Interviewer: How does a nanobody grip a helical surface where lysine and arginine charges sit beside a greasy tryptophan? The target is ribosomal RNA small subunit methyltransferase G from Rhodobacterales.

Its sequence: MRGVSRETSERLAAYQALVKKWNPRINLIARSTLDQIYDRHIRDSAQLVDMVGLNSGAWADIGSGGGFPGLVAAILRANQPISFSLIESDQRKATFLRACARELALPNVQVHAARIEALKPAAADIVSARALAPLPDLMSYVHRHMKPDGAAWLLKGESWQSEVQDAKVDWRFDFDAHPSQTHDGAAILRITNLSHV

The starting nanobody: QVQLVESGGGLVQAGGSLRLSCAASGSIEDYLALGWYRQAPGKQRELVAAILFGGILEYADSVKGRFTISRDNAKNTVYLQMNSLKPGDTAVYYCNLITFGLTPDDQYWGQGTQVTVSS

Structure prediction before any mutation:
């Protein structure tokens, strides 16, 4: 991670150690990527965080899992007045995220062990996800938690173009697509002006 | 299958101390969380303190600085040291172990021990 403080570097190293320790028990990431946490997961999330222009406000990470990108964002932005809400329905993964917030001394992180659709709307300036769900299904979660003038930043795989077309059936939105630097064919999508058709 | 038996509860004056013990019938290693919960009459059960996997400690805001959770793996026992007790700490205290991977709700609970703090 280029240009980060010593404190940020230490938090990232401690985070990686926590992922390695917990992963055999709760499957935060694919086992084959455990030796590549920095390159496959942290760098992937960091490219998204670097694009987000938020200096203060609220950031909600939906389906946070192992904290990609939400916890990486909280680490990289720890010196900014941004509150982070990490939403994860799996009790084991939510417990991991709380353990990380404690161990990494991130008091601006709140973990919600809840289903995305059941949690009170976050009214967030930024909504993020590294979604396993297709974009049409993801849009209702994004709409629920994002302010009307907010933005969603989504890490999408190689099918992102067809998913965007499918989402336009039920949703109106503007989007920008940024090629991923860590995964060929993947994109980071910025979604704004989201409304249900 | 693990059985949990709490002890150490009782009546104590405000400002006093109690130490709760939770004896497990088997190993207390290798759990998602080991913890103490409490339930006052007419209220929902709430987390008091927990030891998370990897030894990371969690405390309810209302007990931080007054309560200390610990364990002795050789004795299969979890402890809660409660200092500077307040009448609001009056509750039945339950020991809890939360497993990995069997089911999200697979947990073991003790029968509870009453703590009563008089003013």

Designer: Every structure and outcome here is a computed prediction, untested by experiment. Each round alters the parent, the best design so far. Numbering runs sequentially along each chain, not by an antibody scheme.

Interviewer: Binder Leu52 rests on target Thr95 and Ala99, while Gly54, Leu57 and Gly101 only graze the target. Would Leu52 to Phe, Gly54 to Asp, Leu57 to Lys and Gly101 to Ala tighten or loosen the grip?

Designer: Loosen it greatly, by prediction, leaving no reliable pose. Phenylalanine may crowd the helix, but no single change can be blamed.

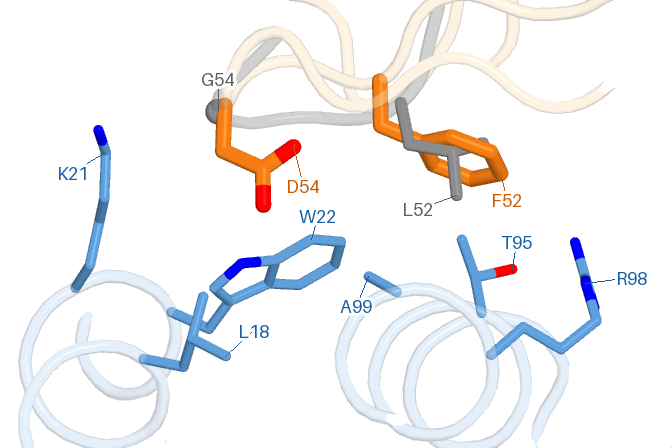
Leu52 to Phe and Gly54 to Asp on the parent's pose near Lys21, Thr95 and Ala99, with old side chains gray, new ones orange and target residues blue. Dashes in these pictures mark polar contacts in a single prediction; the description keeps to bonds found in a majority of the models.

Interviewer: Binder Ile56 touches target Ala99, Arg102 and Glu103; Glu58 pairs with Arg98; Phe100 covers Arg25 and Ile26; Pro104 skims Gln91. Do Ile56 to Asn, Glu58 to Arg, Phe100 to Ile and Pro104 to Leu make a poorer binder?

Designer: Yes, a far poorer one is predicted, with no settled placement. Reversing a charge beside target Arg98 is one plausible cause.

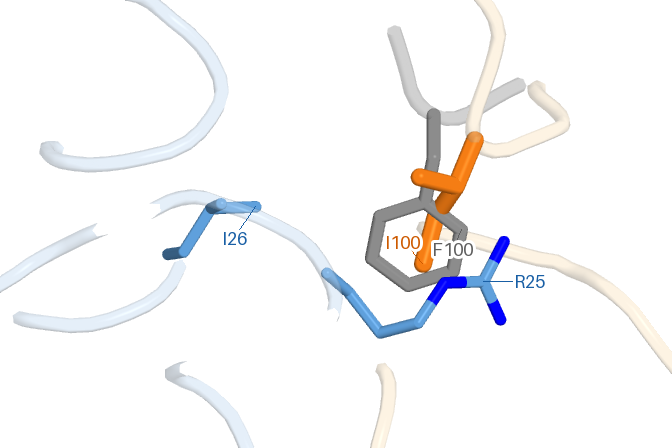
Phe100 to Ile on the parent's pose, near target Arg25 and Ile26.

Interviewer: Binder Ile98 and Gly101 brush target Gln91 and Arg92 respectively. Is combining Leu52 to Ile, Glu58 to Asp, Ile98 to Leu and Gly101 to Ala worth pursuing?

Designer: Yes, it is predicted to bind better and becomes the parent. Ile52 adds target Trp22, Asp58 forms salt bridges with both Arg98 and Arg102, and Leu98 settles against Gln91 and Thr95. Binder Leu47 also reaches target Arg98, and Phe100 trades its Ile26 contact for a backbone hydrogen bond to Arg92. Similar chemistry in new shapes probably fits better, though the changes share the credit.

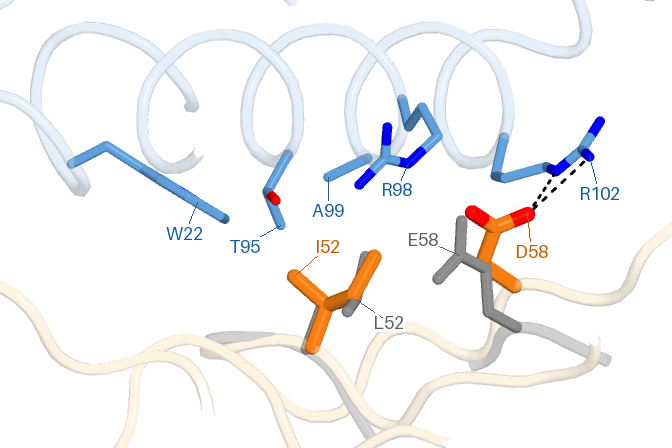
Leu52 to Ile and Glu58 to Asp, with target Trp22, Arg98 and Arg102.

Interviewer: Binder Asp30 pairs with target Arg25, Leu102 leans on Arg92, and Gln107 grazes Gln91. If I introduce Asp30 to Trp, Asp58 to Glu, Leu102 to Asn and Gln107 to Thr, does binding go down?

Designer: Yes, predicted binding drops steeply, and the pose becomes uncertain. The starting design accommodates Glu58, so I suspect the other changes contribute, perhaps by removing the Asp30 salt bridge.

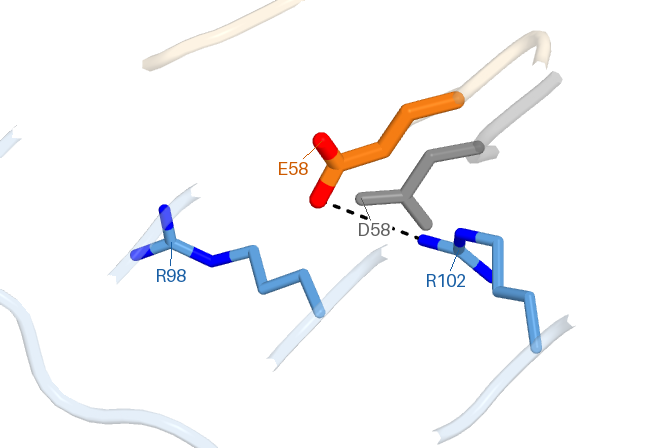
Asp58 to Glu beside target Arg98 and Arg102.

Interviewer: Binder Tyr59's backbone hydrogen-bonds to target Arg102, one of Asp58's partners. Do Asp58 to Asn, Tyr59 to Trp, Leu98 to Phe and Ala101 to Gly improve binding?

Designer: No, modelled binding is much worse, without a dependable pose. Lost charge or added bulk could be responsible.

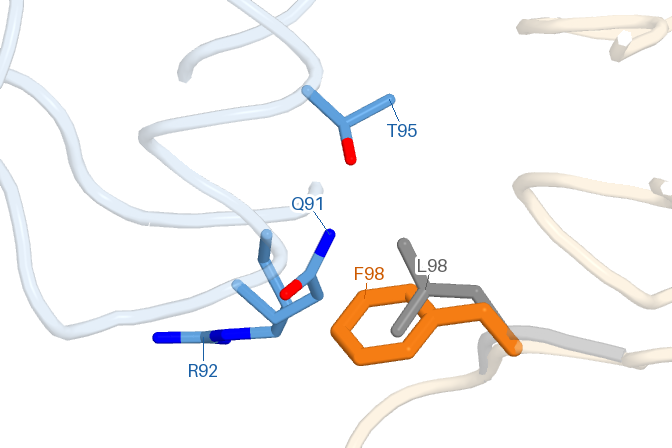
Leu98 to Phe on the parent's pose, near target Gln91, Arg92 and Thr95.

Interviewer: Would Gln107 to His alone, at the fringe by target Gln91, tighten or loosen the grip?

Designer: Loosen it, the prediction says. Histidine makes fuller contact with Gln91, while binder Leu47 leaves target Arg98. The contacts don't clearly explain the decline.

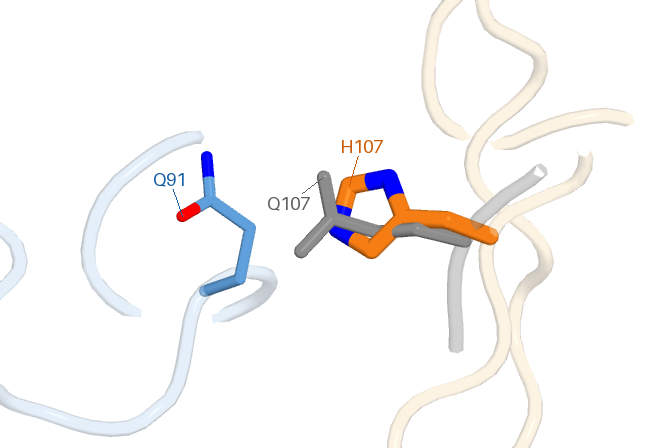
Gln107 to His beside target Gln91.

Interviewer: Binder Leu32 nestles among target Trp22, Arg92 and Thr95. Do Leu32 to Ser, Ile56 to Leu, Leu98 to Tyr and Phe100 to Thr make a poorer binder?

Designer: Yes, far poorer as computed, and no clear pose emerges. Shrinking two hydrophobic side chains to small polar ones may cost too much packing.

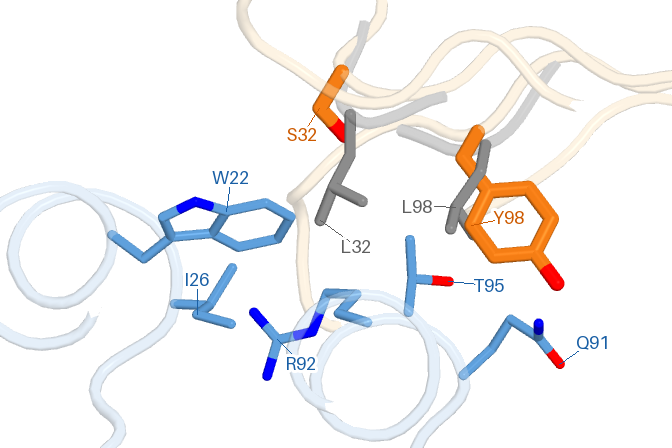
Leu98 to Tyr and Leu32 to Ser on the parent's pose, near target Trp22, Gln91, Arg92 and Thr95.

Interviewer: Binder Phe53 lies against target Lys21 and Trp22. Is Phe53 to Ile worth pursuing?

Designer: No, it is expected to bind worse. Isoleucine keeps Trp22 but misses Lys21, and contacts shift elsewhere. The broad ring probably spans the pair better.

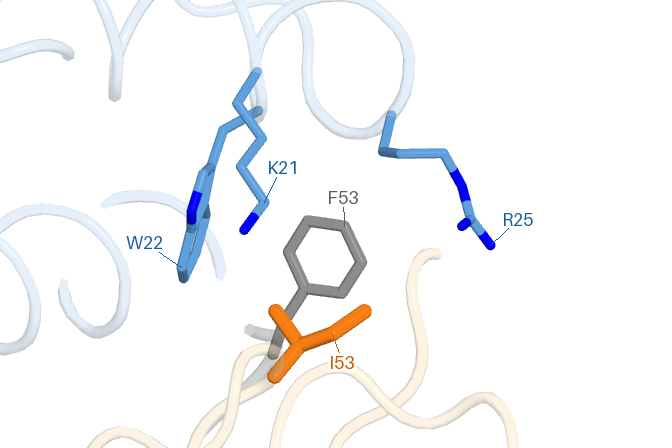
Phe53 to Ile with target Lys21, Trp22 and Arg25.

Interviewer: In this parent, Ile56 covers target Ala99 and Glu103. If I introduce Ile56 to Gly, does binding go down?

Designer: Yes, it drops sharply in the prediction, with no trustworthy pose. Glycine removes the packing side chain and may also make the CDR2 loop floppier.

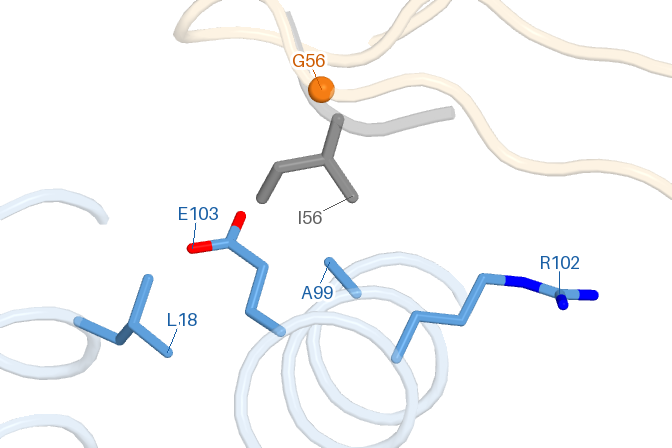
Ile56 to Gly near target Ala99, Arg102 and Glu103.

Interviewer: Binder Ile52 contacts target Trp22, Thr95 and Ala99, and Gly54 skims Lys21. Do Ile52 to Asp, Gly54 to Leu, Leu102 to Pro and Gln107 to His improve binding?

Designer: No, they make predicted binding much worse. Leu54 gains packing against target Lys21 and Trp22, but Asp52 retains only Trp22. A charge in that hydrophobic spot is probably costly, though it isn't tested alone.

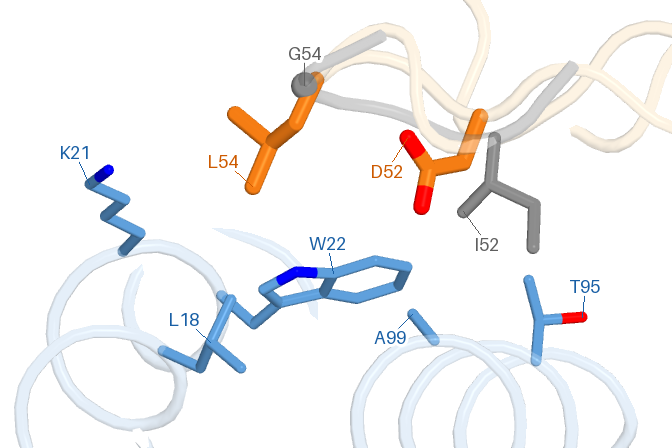
Ile52 to Asp and Gly54 to Leu, with target Lys21, Trp22, Thr95 and Ala99.

Interviewer: Binder Asp58 bridges target Arg98 and Arg102. Would Asp58 to Ser tighten or loosen the grip?

Designer: Loosen it severely, as modelled. Serine makes no lasting target contact, which suggests the two arginines need a negative partner.

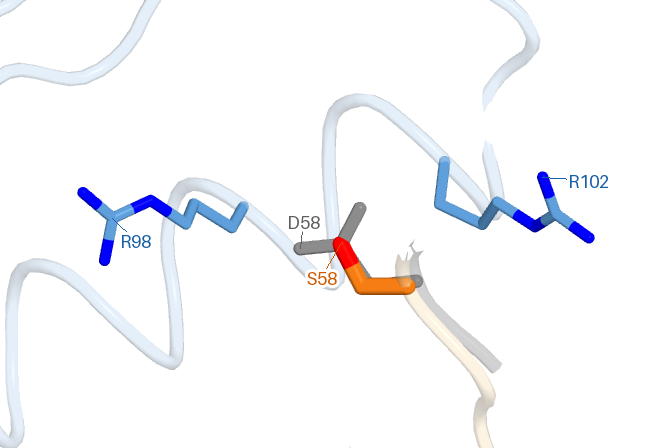
Asp58 to Ser beside target Arg98 and Arg102.

Interviewer: Binder Tyr59 holds target Arg102 through its backbone. Is the Tyr59 to Val variant a poorer binder?

Designer: No, it is predicted to be about equivalent, so the parent stays. Binder Leu47 loses target Arg98, but the backbone bond survives, apparently needing no ring.

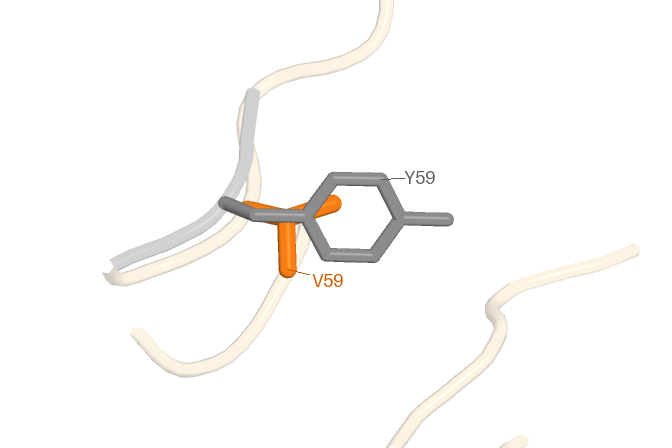
Tyr59 to Val, with no target residue close enough to draw.

Interviewer: At that same backbone contact, is Tyr59 to Asp worth pursuing?

Designer: No, computed binding is far worse. The hydrogen bond disappears, and binder Leu47, Ile52 and Ile56 lose packing. A second acid beside Asp58 may distort this stretch, so the side chain still matters.

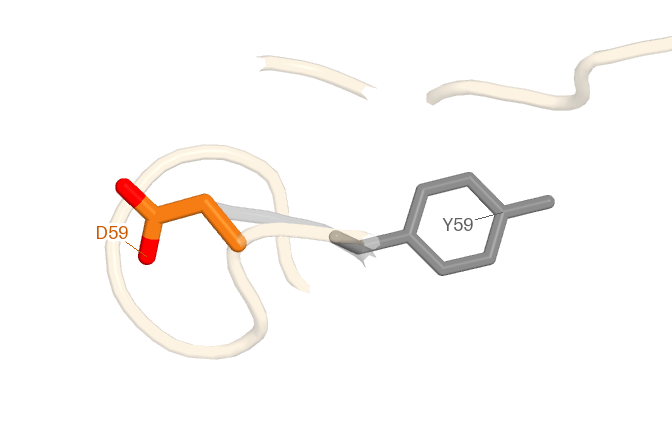
Tyr59 to Asp, with no target residue within drawing range.

Interviewer: Binder Phe100 rests on target Arg25 and hydrogen-bonds to Arg92. If I introduce Gly54 to Leu, Asp58 to Ala, Tyr59 to Trp and Phe100 to Leu, does binding go down?

Designer: Yes, predicted binding plunges, and no convincing pose remains. Judging from the serine variant, losing Asp58's charge could be enough.

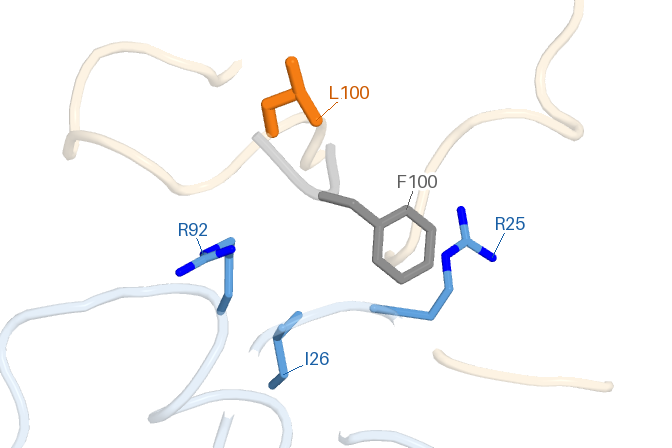
Phe100 to Leu on the parent's pose, near target Arg25, Ile26 and Arg92.

Interviewer: Binder Leu102 leans on target Arg92. Does Leu102 to Pro alone improve binding?

Designer: Yes, by prediction, and this becomes the parent. Proline keeps that contact, and binder Leu98 now reaches Arg92 too. Its ring restricts the backbone, perhaps steadying CDR3. The earlier combination containing it presumably suffers from the accompanying changes.

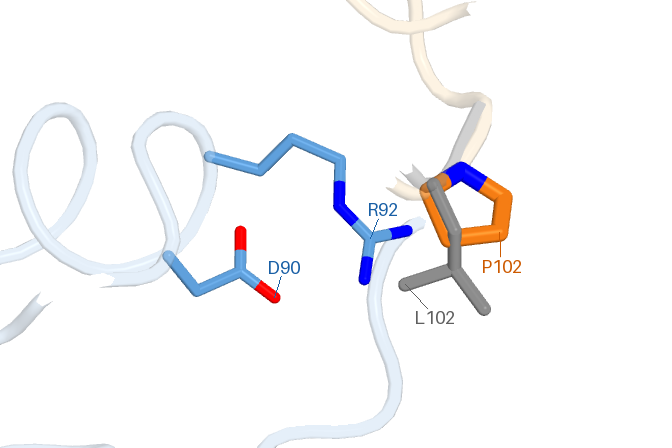
Leu102 to Pro near target Asp90 and Arg92.

Interviewer: Binder Thr99 only brushes target Arg92. Would Ile52 to Leu, Gly54 to Ser, Thr99 to Ser and Phe100 to Tyr tighten or loosen the grip?

Designer: Loosen it greatly, as computed. Tyr100 preserves the phenylalanine's contacts, but Leu52 misses target Thr95 and Ala99, and binder Asp30 loses its salt bridge. Leucine reaches both residues in the starting design, so context probably matters.

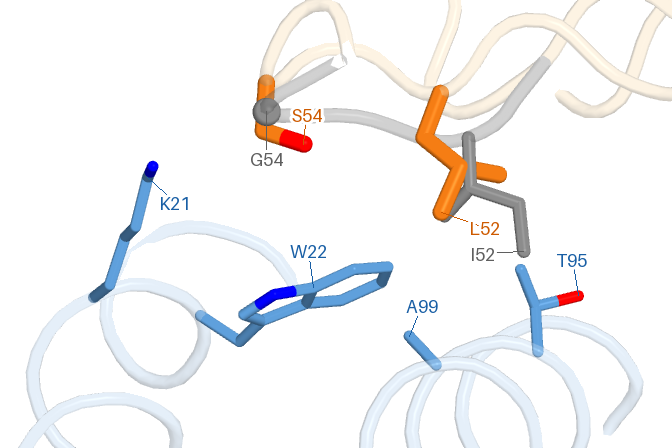
Ile52 to Leu and Gly54 to Ser, with target Lys21, Trp22, Thr95 and Ala99.

Interviewer: Consider Ala33 to Glu, Thr99 to Gly, Ala101 to Ser and Gln107 to Glu, at positions lightly touching target Thr95, Arg92 or Gln91. Is that a poorer binder?

Designer: Yes, a much poorer one is expected, with its placement unresolved. Such faint contacts explain little, though the loops may change shape.

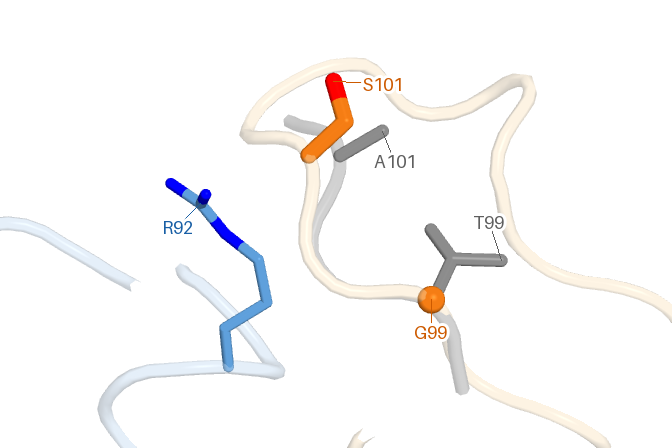
Ala101 to Ser and Thr99 to Gly on the parent's pose, near target Arg92.

Interviewer: Binder Leu32 still sits among target Trp22, Arg92 and Thr95. Is Leu32 to Lys worth pursuing?

Designer: No, it is predicted to bind far worse and finds no credible pose. Lysine likely buries a positive charge beside an arginine.

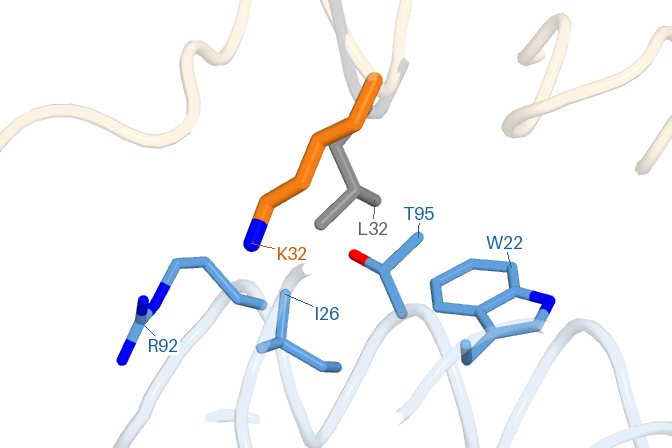
Leu32 to Lys on the parent's pose, near target Trp22, Arg92 and Thr95.

Interviewer: Which design comes out best?

Designer: The one carrying Leu52 to Ile, Glu58 to Asp, Ile98 to Leu, Gly101 to Ala and Leu102 to Pro. It is predicted to bind better than the start, with a confidently modelled interface.

Its sequence: QVQLVESGGGLVQAGGSLRLSCAASGSIEDYLALGWYRQAPGKQRELVAAIIFGGILDYADSVKGRFTISRDNAKNTVYLQMNSLKPGDTAVYYCNLLTFAPTPDDQYWGQGTQVTVSS

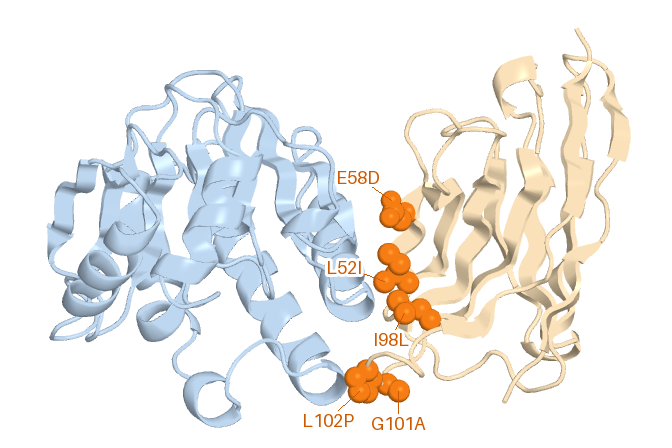
The final complex, with the target pale blue, the binder pale orange and side chains differing from the start as orange spheres.

Interviewer: So what does this target want from a binder?

Designer: The predictions favor hydrophobic packing flanked by acids. Binder Leu32, Ile52, Ile56 and Leu98 supply aliphatic side chains for the surface around target Trp22, Thr95 and Ala99, and Phe53's ring spans Lys21 and Trp22. Aspartate at binder position 58 engages target Arg98 and Arg102, supported by the backbone at 59, where tyrosine or valine serves. Proline is preferred to leucine at binder position 102, against target Arg92. Binder Asp30 and Phe100 hold target Arg25, though neither is tested alone.

The same predictions argue against removing the charge at binder position 58, putting lysine at 32 or aspartate at 59 (and probably 52), stripping the side chain from 56, swapping the ring at 53 for isoleucine, or placing histidine at 107.